Biochemist: This site on a bacterial DUF1902 domain-containing protein mixes greasy side chains with acids and lysines across strands, loops and helices. How does a nanobody cover the nonpolar parts without stranding a charge?

The target sequence is: MLSKDIRVEAFWDEEAQVWVASSDDVPGLITEADTMEHLMKKLKILIPELLQANGLLDEPGAVDIPIHLLGQWQEVIKTKSRNG

The starting nanobody is: QVQLVESGGGLVQAGASLRLSCAASGSSLTSYEYSMGWYRQAPGKQRELVAAIAAVSGRTNYADSVKGRFTISRDRAKNMVYLQMNSLKPEDTAVYYCNFRGDDGDELEDSWGQGTQVTVSS

The two are predicted to dock like this:
Amino acid sequence: MLSKDIRVEAFWDEEAQVWVASSDDVPGLITEADTMEHLMKKLKILIPELLQANGLLDEPGAVDIPIHLLGQWQEVIKTKSRNG
Amino acid sequence: QVQLVESGGGLVQAGASLRLSCAASGSSLTSYEYSMGWYRQAPGKQRELVAAIAAVSGRTNYADSVKGRFTISRDRAKNMVYLQMNSLKPEDTAVYYCNFRGDDGDELEDSWGQGTQVTVSS
């Protein structure tokens, strides 16, 4: 059974133009979507299935699965730089 | 429906390499955001994930037991997914199944191949 909330990390892949989600708590989870909303829809289906396939969940829907989805973006805010 | 055909299995010695192939066909391949992967099942054990790949980004995830030895890749134009298995161990002996997970926002399609046997002798 699950011992803690499932942590899912998502990052924006600038080249592919999708959010990519993975998790150390869900072995084999790799999925992508153009928006965080679509990503969450996929995660709601995939997480129970992967946990079941990994022997961490007997049947989909047998228990509630609390998750934390953390999105990450990085960028450089350019200014007119005159260091000094 | 997506149909999957695996190939490339066989009997090899420990330390050898094999490359599995999975050909996908069917009307659901037009789904923009799908993933494919490989699972395996040894006799008397549950089916377990080996590797998965996201179709658009090409990002991958691996079971800890195969990291560094197996590489999943895809050819989107040919609808092919490959599993390069290096440094094979007897514990890798299993039937390997290709998996397709397609998602159009309303329904999840989950398709499986018939499997290909990989046997690694000591």
């Amino acid at each position: 059974m699950l011992s803690k909330d499932i942590r899912v990390e998502a990052f924006w892949d600038e080249e592919a133009q999708v959010w990519v989600a993975s998790s150390d708590d869900v072995p084999g989870l790799i999925t992508e979507a153009d928006t965080m909303e679509h990503l969450m829809k996929k995660l709601k289906i995939l997480i129970p299935e992967l946990l079941q396939a990994n022997g961490l969940l007997d049947e989909p829907g047998a228990v509630d699965i609390p998750i934390h989805l953390l999105g990450q973006w990085q960028e450089v805010i350019k200014t007119k730089s005159r260091n000094g | 429906q997506v149909q999957l055909v695996e190939s490339g299995g066989g009997l090899v010695q420990a330390g050898a390499s094999l490359r599995l192939s999975c050909a996908a066909s069917g009307s659901s391949l037009t789904s923009y955001e799908y993933s494919m992967g490989w699972y395996r099942q040894a006799p008397g054990k549950q089916r377990e994930l080996v590797a998965a790949i996201a179709a658009v980004s090409g990002r991958t995830n691996y079971a800890d037991s195969v990291k560094g030895r197996f590489t999943i890749s895809r050819d989107r134009a040919k609808n092919m997914v490959y599993l390069q298995m290096n440094s094979l161990k007897p514990e890798d002996t299993a039937v390997y199944y290709c998996n397709f997970r397609g998602d159009d926002g309303d329904e999840l399609e989950d398709s499986w191949g018939q499997g290909t046997q990989v046997t690694v002798s000591s």

Structural biologist: All structures and binding effects here come from computation, not measurement. Numbering runs sequentially along each chain, without an antibody scheme. Every substitution is in the binder, and each trial is compared with the working design, the best so far.

Biochemist: The first trial makes A52S and R59I in CDR2. What do the original residues touch?

Structural biologist: Ala52 grazes the target's Gly28 and Ile30, while Arg59 rests on its Phe11, Val20 and Ile30 and forms a salt bridge with its Asp13. The modelled interaction gets weaker. No reliable pose emerges, so neither substitution can be singled out.

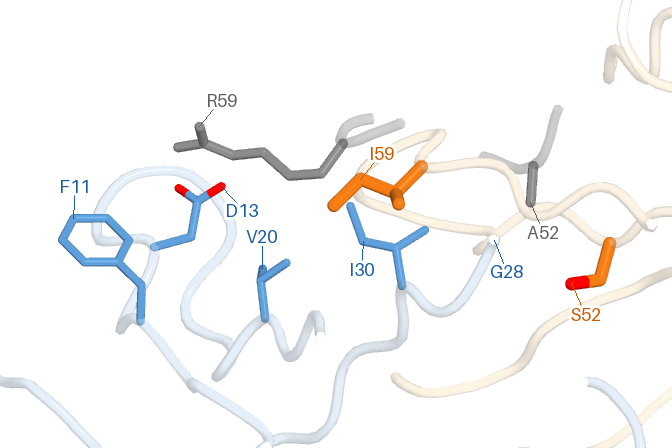
R59I and A52S near the target's Asp13, Val20 and Ile30, with old side chains gray, new ones orange and target residues blue. Throughout, dashed lines are the polar contacts of just the one model drawn; the description keeps to bonds found in a majority of the models.

Biochemist: What about A55S, V56A and G105E?

Structural biologist: Ala55 and Val56 make backbone hydrogen bonds to the target's strand residue Glu32, Val56 also touches its Ala16 and Glu32, and Gly105 in CDR3 skims its Lys41. The prediction is essentially unchanged. The backbone bonds survive, as they can with different side chains. Ala56 meets the target's Val18, and Glu105 finds no steady partner.

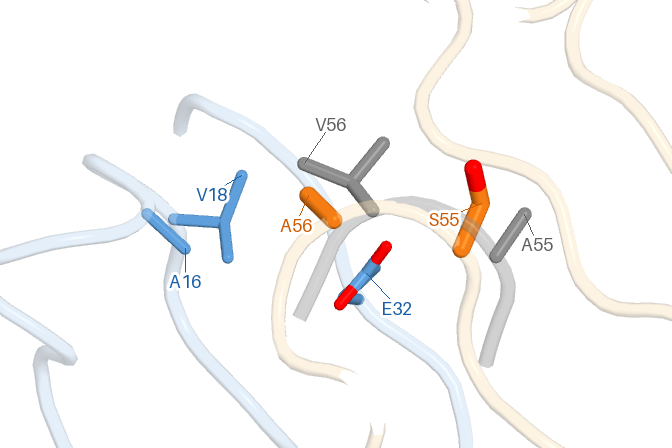
V56A and A55S beside the target's Ala16, Val18 and Glu32.

Biochemist: And I53V, S57I and T60S?

Structural biologist: Ile53 and Thr60 brush the target's Ile30, and Ser57 bonds to its Glu32 through both backbone and side chain. By the model, binding is about as likely. Ile57 trades those bonds for the target's Val20. In CDR1, Glu33 loses contacts while Tyr34 gains the target's Thr31, Lys42 and Ile45, which may compensate.

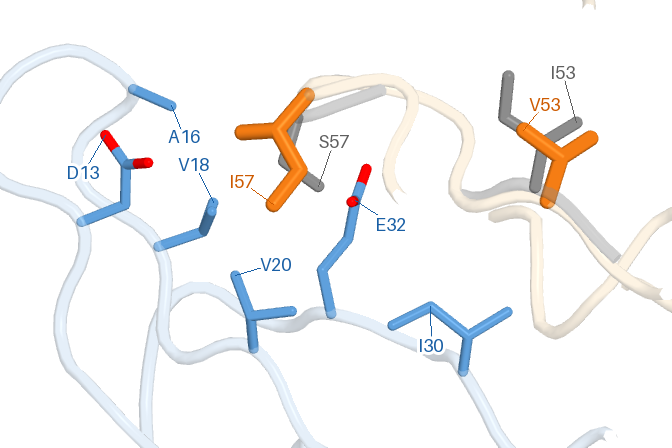
S57I and I53V near the target's Val20, Ile30 and Glu32.

Biochemist: Next come S57V and N61V.

Structural biologist: Ser57 has its bonds to the target's Glu32. Asn61 lies on the target's Gly28–Ile30 loop, hydrogen-bonding to the Leu29 backbone. This is a predicted loss, with no dependable pose. Both polar side chains go at once, so their shares are unclear.

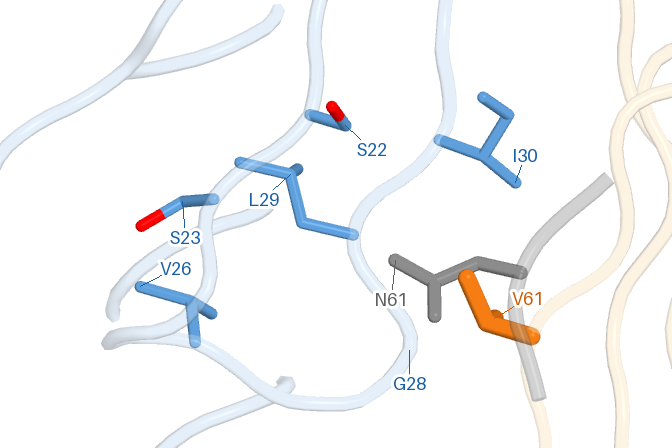
N61V by the target's Gly28, Leu29 and Ile30.

Biochemist: How do E33H, A54L and V56A fare?

Structural biologist: Glu33 contacts the target's Ala33, Asp34 and Lys42, with its charge close to that of Asp34. Ala54 touches the target's Glu32, and Val56 its Ala16 and Glu32. The modelled interaction gets stronger, and this becomes the working design. His33 lies against Ala33 and Asp34, keeping a backbone bond to Lys42. Leu54 spreads over the target's Ile30, Thr31 and Glu32, and Ala56 meets its Val18. Less repulsion and fuller packing plausibly help, though neither is isolated.

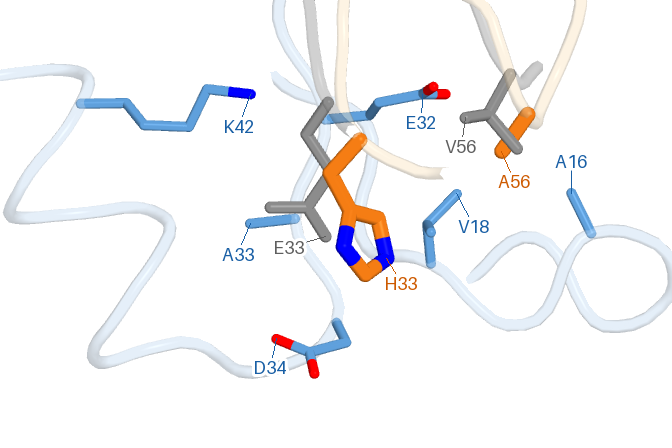
E33H and V56A near the target's Val18, Glu32, Asp34 and Lys42.

Biochemist: From there, what do N61T and L108E do?

Structural biologist: Asn61 now rests on the target's Ile30, and Leu108 in CDR3 covers its helical Lys42, Ile45 and Leu46. There is no clear predicted change. Thr61 touches the target's Gly28 and Ile30, while Glu108 gives up the helix packing and approaches its like-charged Glu49. A gain might offset a loss, but that is conjecture.

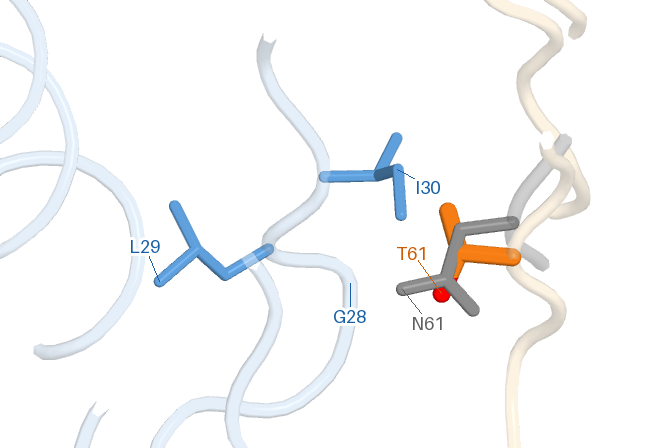
N61T against the target's Gly28, Leu29 and Ile30.

Biochemist: Take R59A with G105E.

Structural biologist: Arg59 contacts the target's Phe11 and Val20 and pairs with its Asp13; Gly105 grazes its His38 and Lys41. The variant is more likely to bind, by the model, and both substitutions carry forward. Ala59 only brushes the target's Val20 and Ile30, and Glu105 has no steady contact, so the contacts don't explain the gain. The Asp13 salt bridge appears dispensable here.

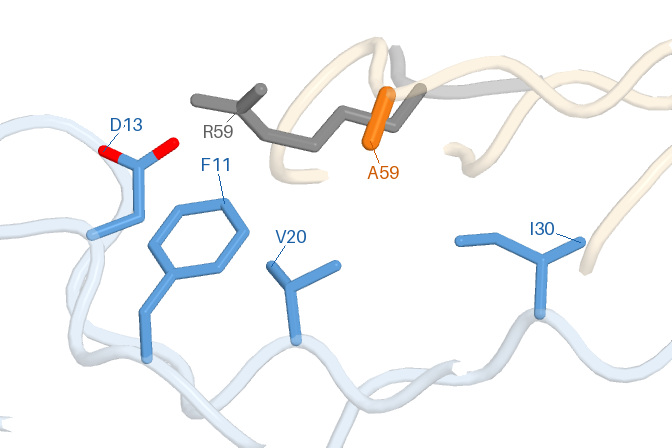
R59A near the target's Phe11, Asp13, Val20 and Ile30.

Biochemist: What happens with H33R, Y34S and S57L?

Structural biologist: His33 contacts the target's Ala33, Asp34 and Lys42, Tyr34 skims its Glu32, and Ser57 bonds to that glutamate. The predicted loss is large. The pose shifts, and although Arg33 forms a salt bridge with Asp34, Leu57 makes only glancing contacts and the binder's Ala55 and Ala56 lose their backbone bonds to Glu32. A new charge pair seems poor compensation for that network.

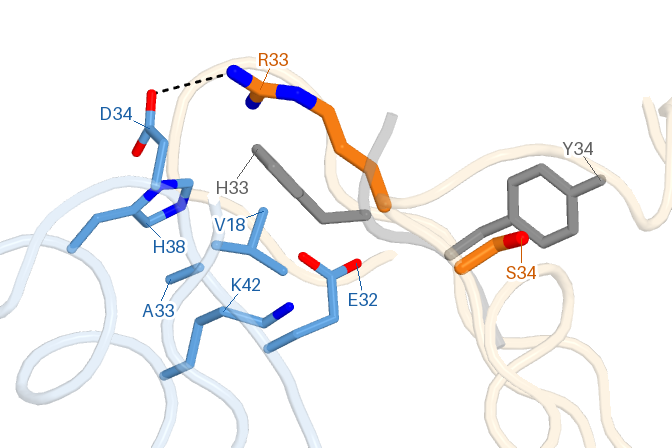
H33R and Y34S near the target's Glu32, Asp34 and Lys42.

Biochemist: And Y32P with N61I?

Structural biologist: The binder's Tyr32 just reaches the target's Glu32, and Asn61 touches its Ile30 and bonds to its Leu29 backbone. A predicted gain makes this the working design. Ile61 lies on the target's Gly28 and Ile30, a nonpolar surface that suits it. Pro32 makes little contact, but its neighbor His33 gains the target's Val18 and Glu32, perhaps because proline restrains CDR1. Either substitution could be responsible.

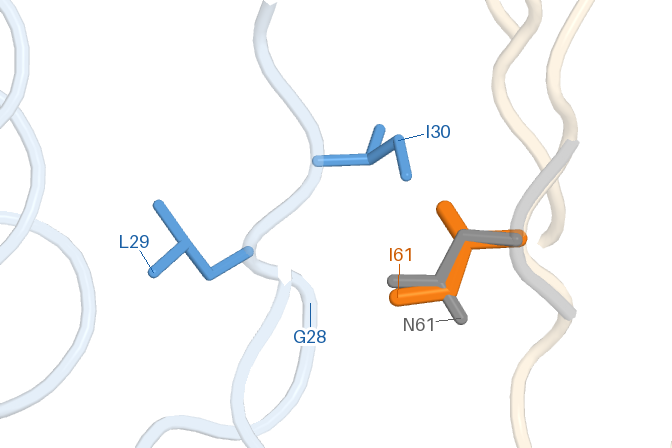
N61I against the target's Gly28, Leu29 and Ile30.

Biochemist: Then A56G and D106P?

Structural biologist: Ala56 bonds through its backbone to the target's Glu32, and Asp106 brushes its Ile45. The modelled interaction holds steady. Gly56 keeps the bond and Pro106 stays peripheral. Ala55 loses its bond to Glu32 while His33 gains one, possibly an even exchange.

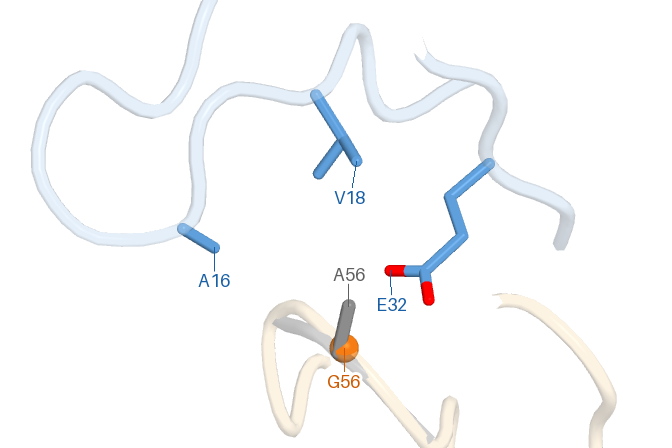
A56G near the target's Ala16, Val18 and Glu32.

Biochemist: How about T30S and S57G?

Structural biologist: Thr30 in CDR1 has no steady contact, whereas Ser57 hydrogen-bonds to the target's Glu32. Binding is far less likely, by the model, and no convincing pose is found. Losing the serine hydroxyl is the likelier cause, though unproven.

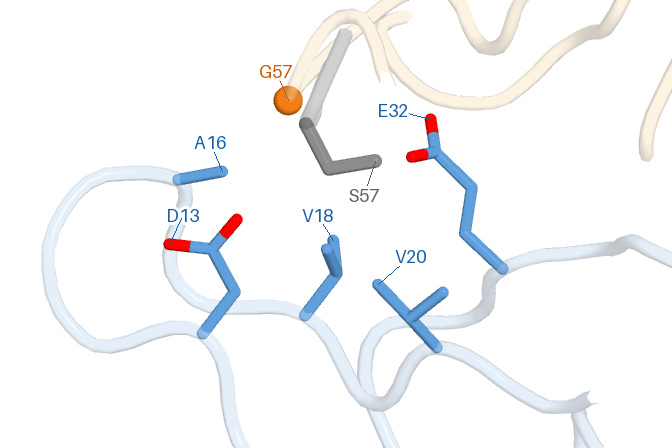
S57G near the target's Asp13, Val18 and Glu32.

Biochemist: Now P32A with S57F.

Structural biologist: Pro32 grazes the target's Glu32, which Ser57 holds. The modelled interaction gets much weaker, and the binder's placement becomes uncertain. Phenylalanine cannot replace the hydroxyl's bond and may crowd the strands, while alanine may loosen CDR1.

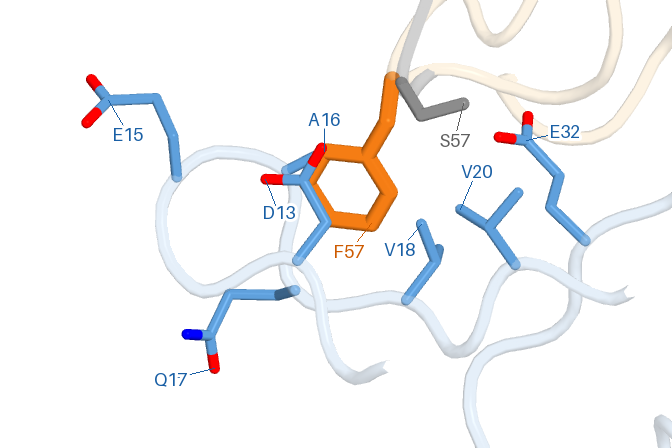
S57F, laid onto the earlier design's pose, near the target's Asp13, Val18 and Glu32.

Biochemist: What of A56V, E105G and L108I?

Structural biologist: Ala56 bonds to the target's Glu32, Glu105 now rests against its Lys41, and Leu108 covers its Lys42, Ile45 and Leu46. The result is a predicted loss. Val56 adds packing and Ile108 keeps the same partners, but Gly105 loses Lys41. Ala55's backbone bond goes too, as does the salt bridge from the binder's Arg101 to the target's Glu49. Those polar losses may outweigh the added packing.

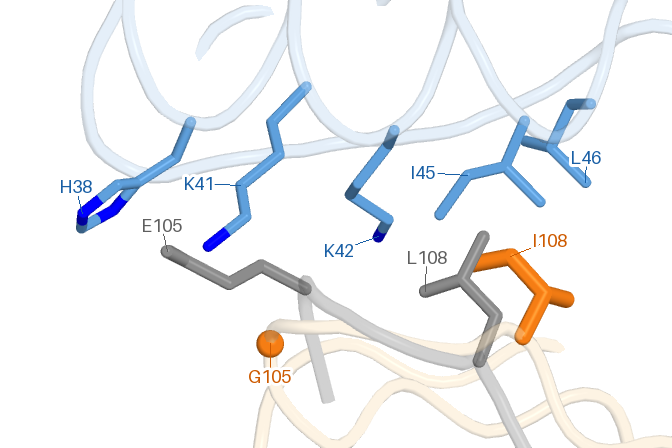
L108I and E105G along the target's Lys41, Lys42, Ile45 and Leu46.

Biochemist: And Y34H, L54V and D103Q?

Structural biologist: Tyr34 skims the target's Glu32, Leu54 spans its Ile30 to Glu32, and Asp103 forms a salt bridge with its Lys42. Predicted binding falls sharply. His34 and Val54 keep the same neighbors, while Gln103 touches Lys42 without pairing charges. The lost salt bridge or valine's shorter reach could matter.

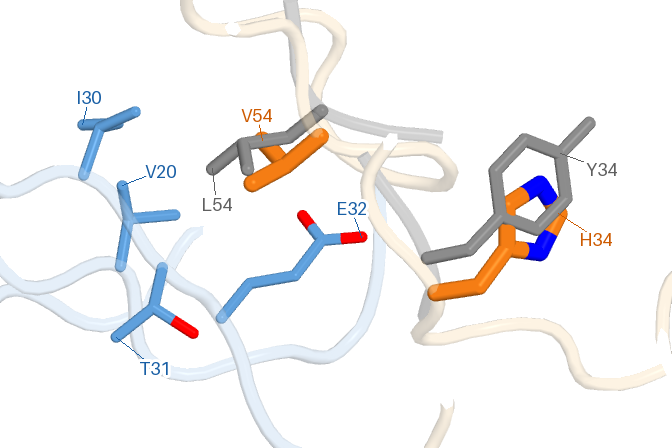
L54V and Y34H near the target's Ile30, Thr31 and Glu32.

Biochemist: What do E107G and L108I do together?

Structural biologist: Glu107 brushes the target's Ile45, and Leu108 lies on its Lys42, Ile45 and Leu46. The model makes this variant much less likely to bind. Gly107 has no steady contact, Ile108 misses Lys42, and His33 loses the target's Val18. Glycine may loosen CDR3, but these modest contact changes hardly explain so large a drop.

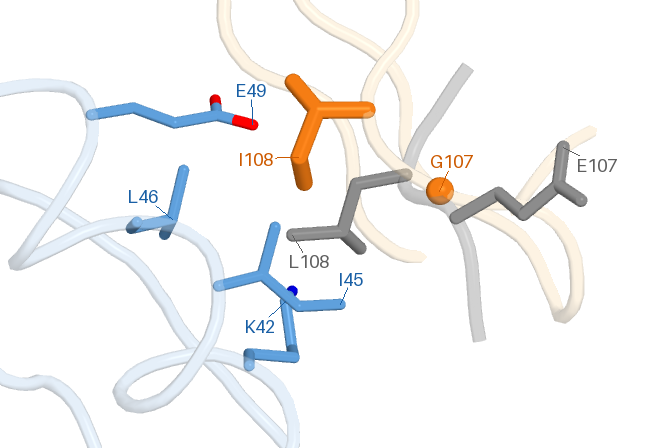
L108I and E107G beside the target's Lys42, Ile45 and Leu46.

Biochemist: Consider D103H and E107W.

Structural biologist: Asp103 pairs with the target's Lys42, and Glu107 lightly touches its Ile45. A large predicted loss follows. His103 touches Lys42 without a salt bridge, Trp107 finds no lasting partner, and Leu108 slips off that lysine. The binder's Asp110 also nears the target's Glu49. Removing acids beside a lysine-bearing helix plausibly hurts.

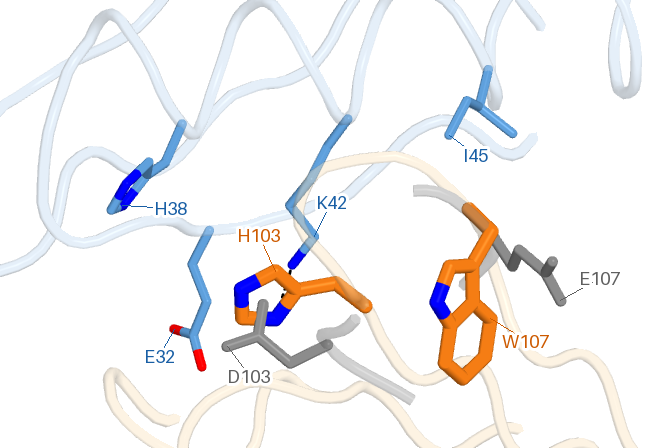
D103H and E107W near the target's His38, Lys42 and Ile45.

Biochemist: And S57F with E105L?

Structural biologist: Ser57 bonds to the target's Glu32, and Glu105 leans on its Lys41. The modelled interaction is far weaker, with no trustworthy pose. Phe57 has now fared badly with different companions, which casts suspicion on it without clearing Leu105.

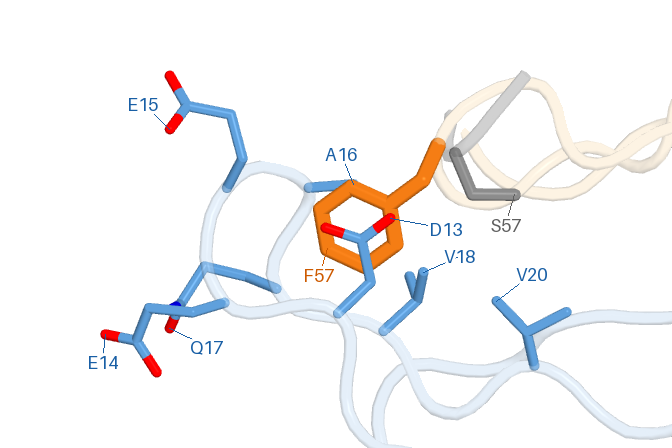
S57F, laid onto the earlier design's pose, near the target's Asp13, Val18 and Val20.

Biochemist: How do L54V and D106N turn out?

Structural biologist: Leu54 covers the target's Ile30, Thr31 and Glu32, while Asp106 grazes its Ile45. The predicted loss is steep. Val54 keeps those partners and Asn106 loses steady contact, so the contacts explain little. Since proline was tolerated at 106 and both Val54 variants suffer, leucine's fuller shape probably matters.

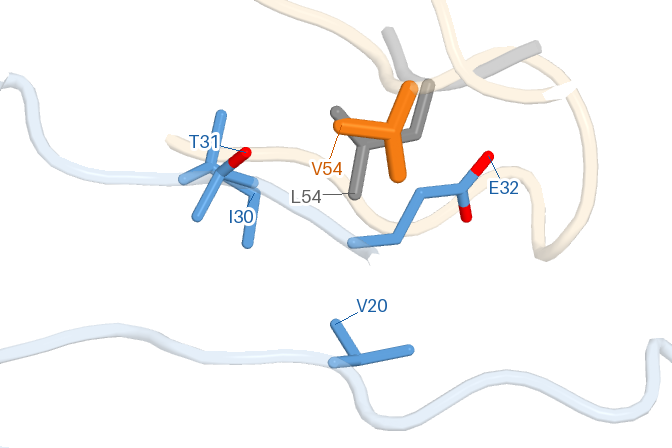
L54V over the target's Ile30, Thr31 and Glu32.

Biochemist: What about S57Q and E107F?

Structural biologist: Ser57 holds the target's Glu32, and Glu107 skims its Ile45. By the model, binding becomes much less likely, and the pose is unresolved. Glutamine can hydrogen-bond but may be too long to stand in for serine; replacing Glu107 could also contribute.

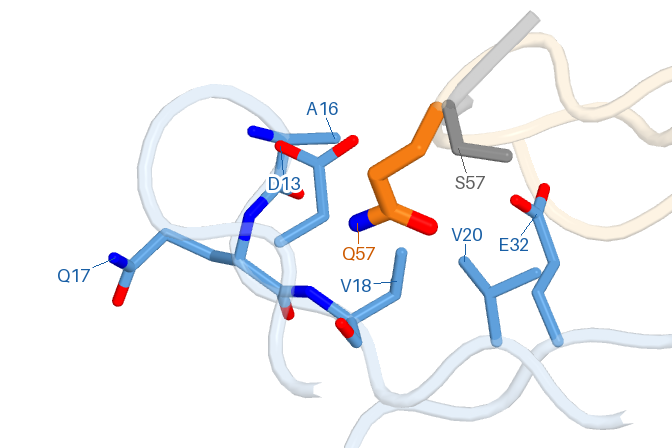
S57Q, laid onto the earlier design's pose, near the target's Asp13, Val18 and Glu32.

Biochemist: Which design is best overall?

Structural biologist: The one carrying Y32P, E33H, A54L, V56A, R59A, N61I and G105E. It is far more likely to bind than the start, by the model, and its predicted interface is confident.

Its sequence is: QVQLVESGGGLVQAGASLRLSCAASGSSLTSPHYSMGWYRQAPGKQRELVAAILAASGATIYADSVKGRFTISRDRAKNMVYLQMNSLKPEDTAVYYCNFRGDDEDELEDSWGQGTQVTVSS

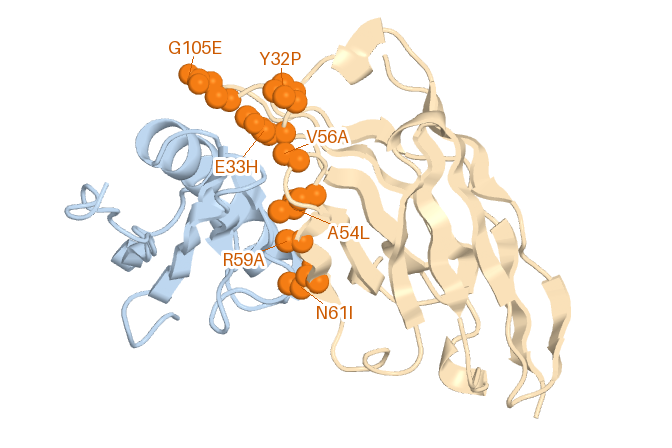
The final complex, with the target pale blue, the binder pale orange and side chains that differ from the start as orange spheres.

Biochemist: So what does this target want from a binder?

Structural biologist: The predictions favor backbone hydrogen bonds from binder positions 55 to 57 to the target's Glu32, with a small residue at 56 and serine's hydroxyl at 57. They favor nonpolar cover beside that, Leu54 over the target's Ile30 to Glu32 and Ile61 over its Gly28 and Ile30. Alanine suffices at 59, and histidine, following Pro32, suits position 33 beside the target's Asp34.

Along the helical face, they favor complementary charges: the binder's Arg101 at Glu49, Asp103 at Lys42 and Glu105 near Lys41. Leu108 covers the target's Ile45 and Leu46, though glutamate there was tolerated in one pairing.

They disfavor valine at 54, isoleucine at 108, and replacing Asp103, Glu107 or Ser57; only isoleucine held level at 57, in the starting design. Because substitutions always came in groups, each preference remains an inference.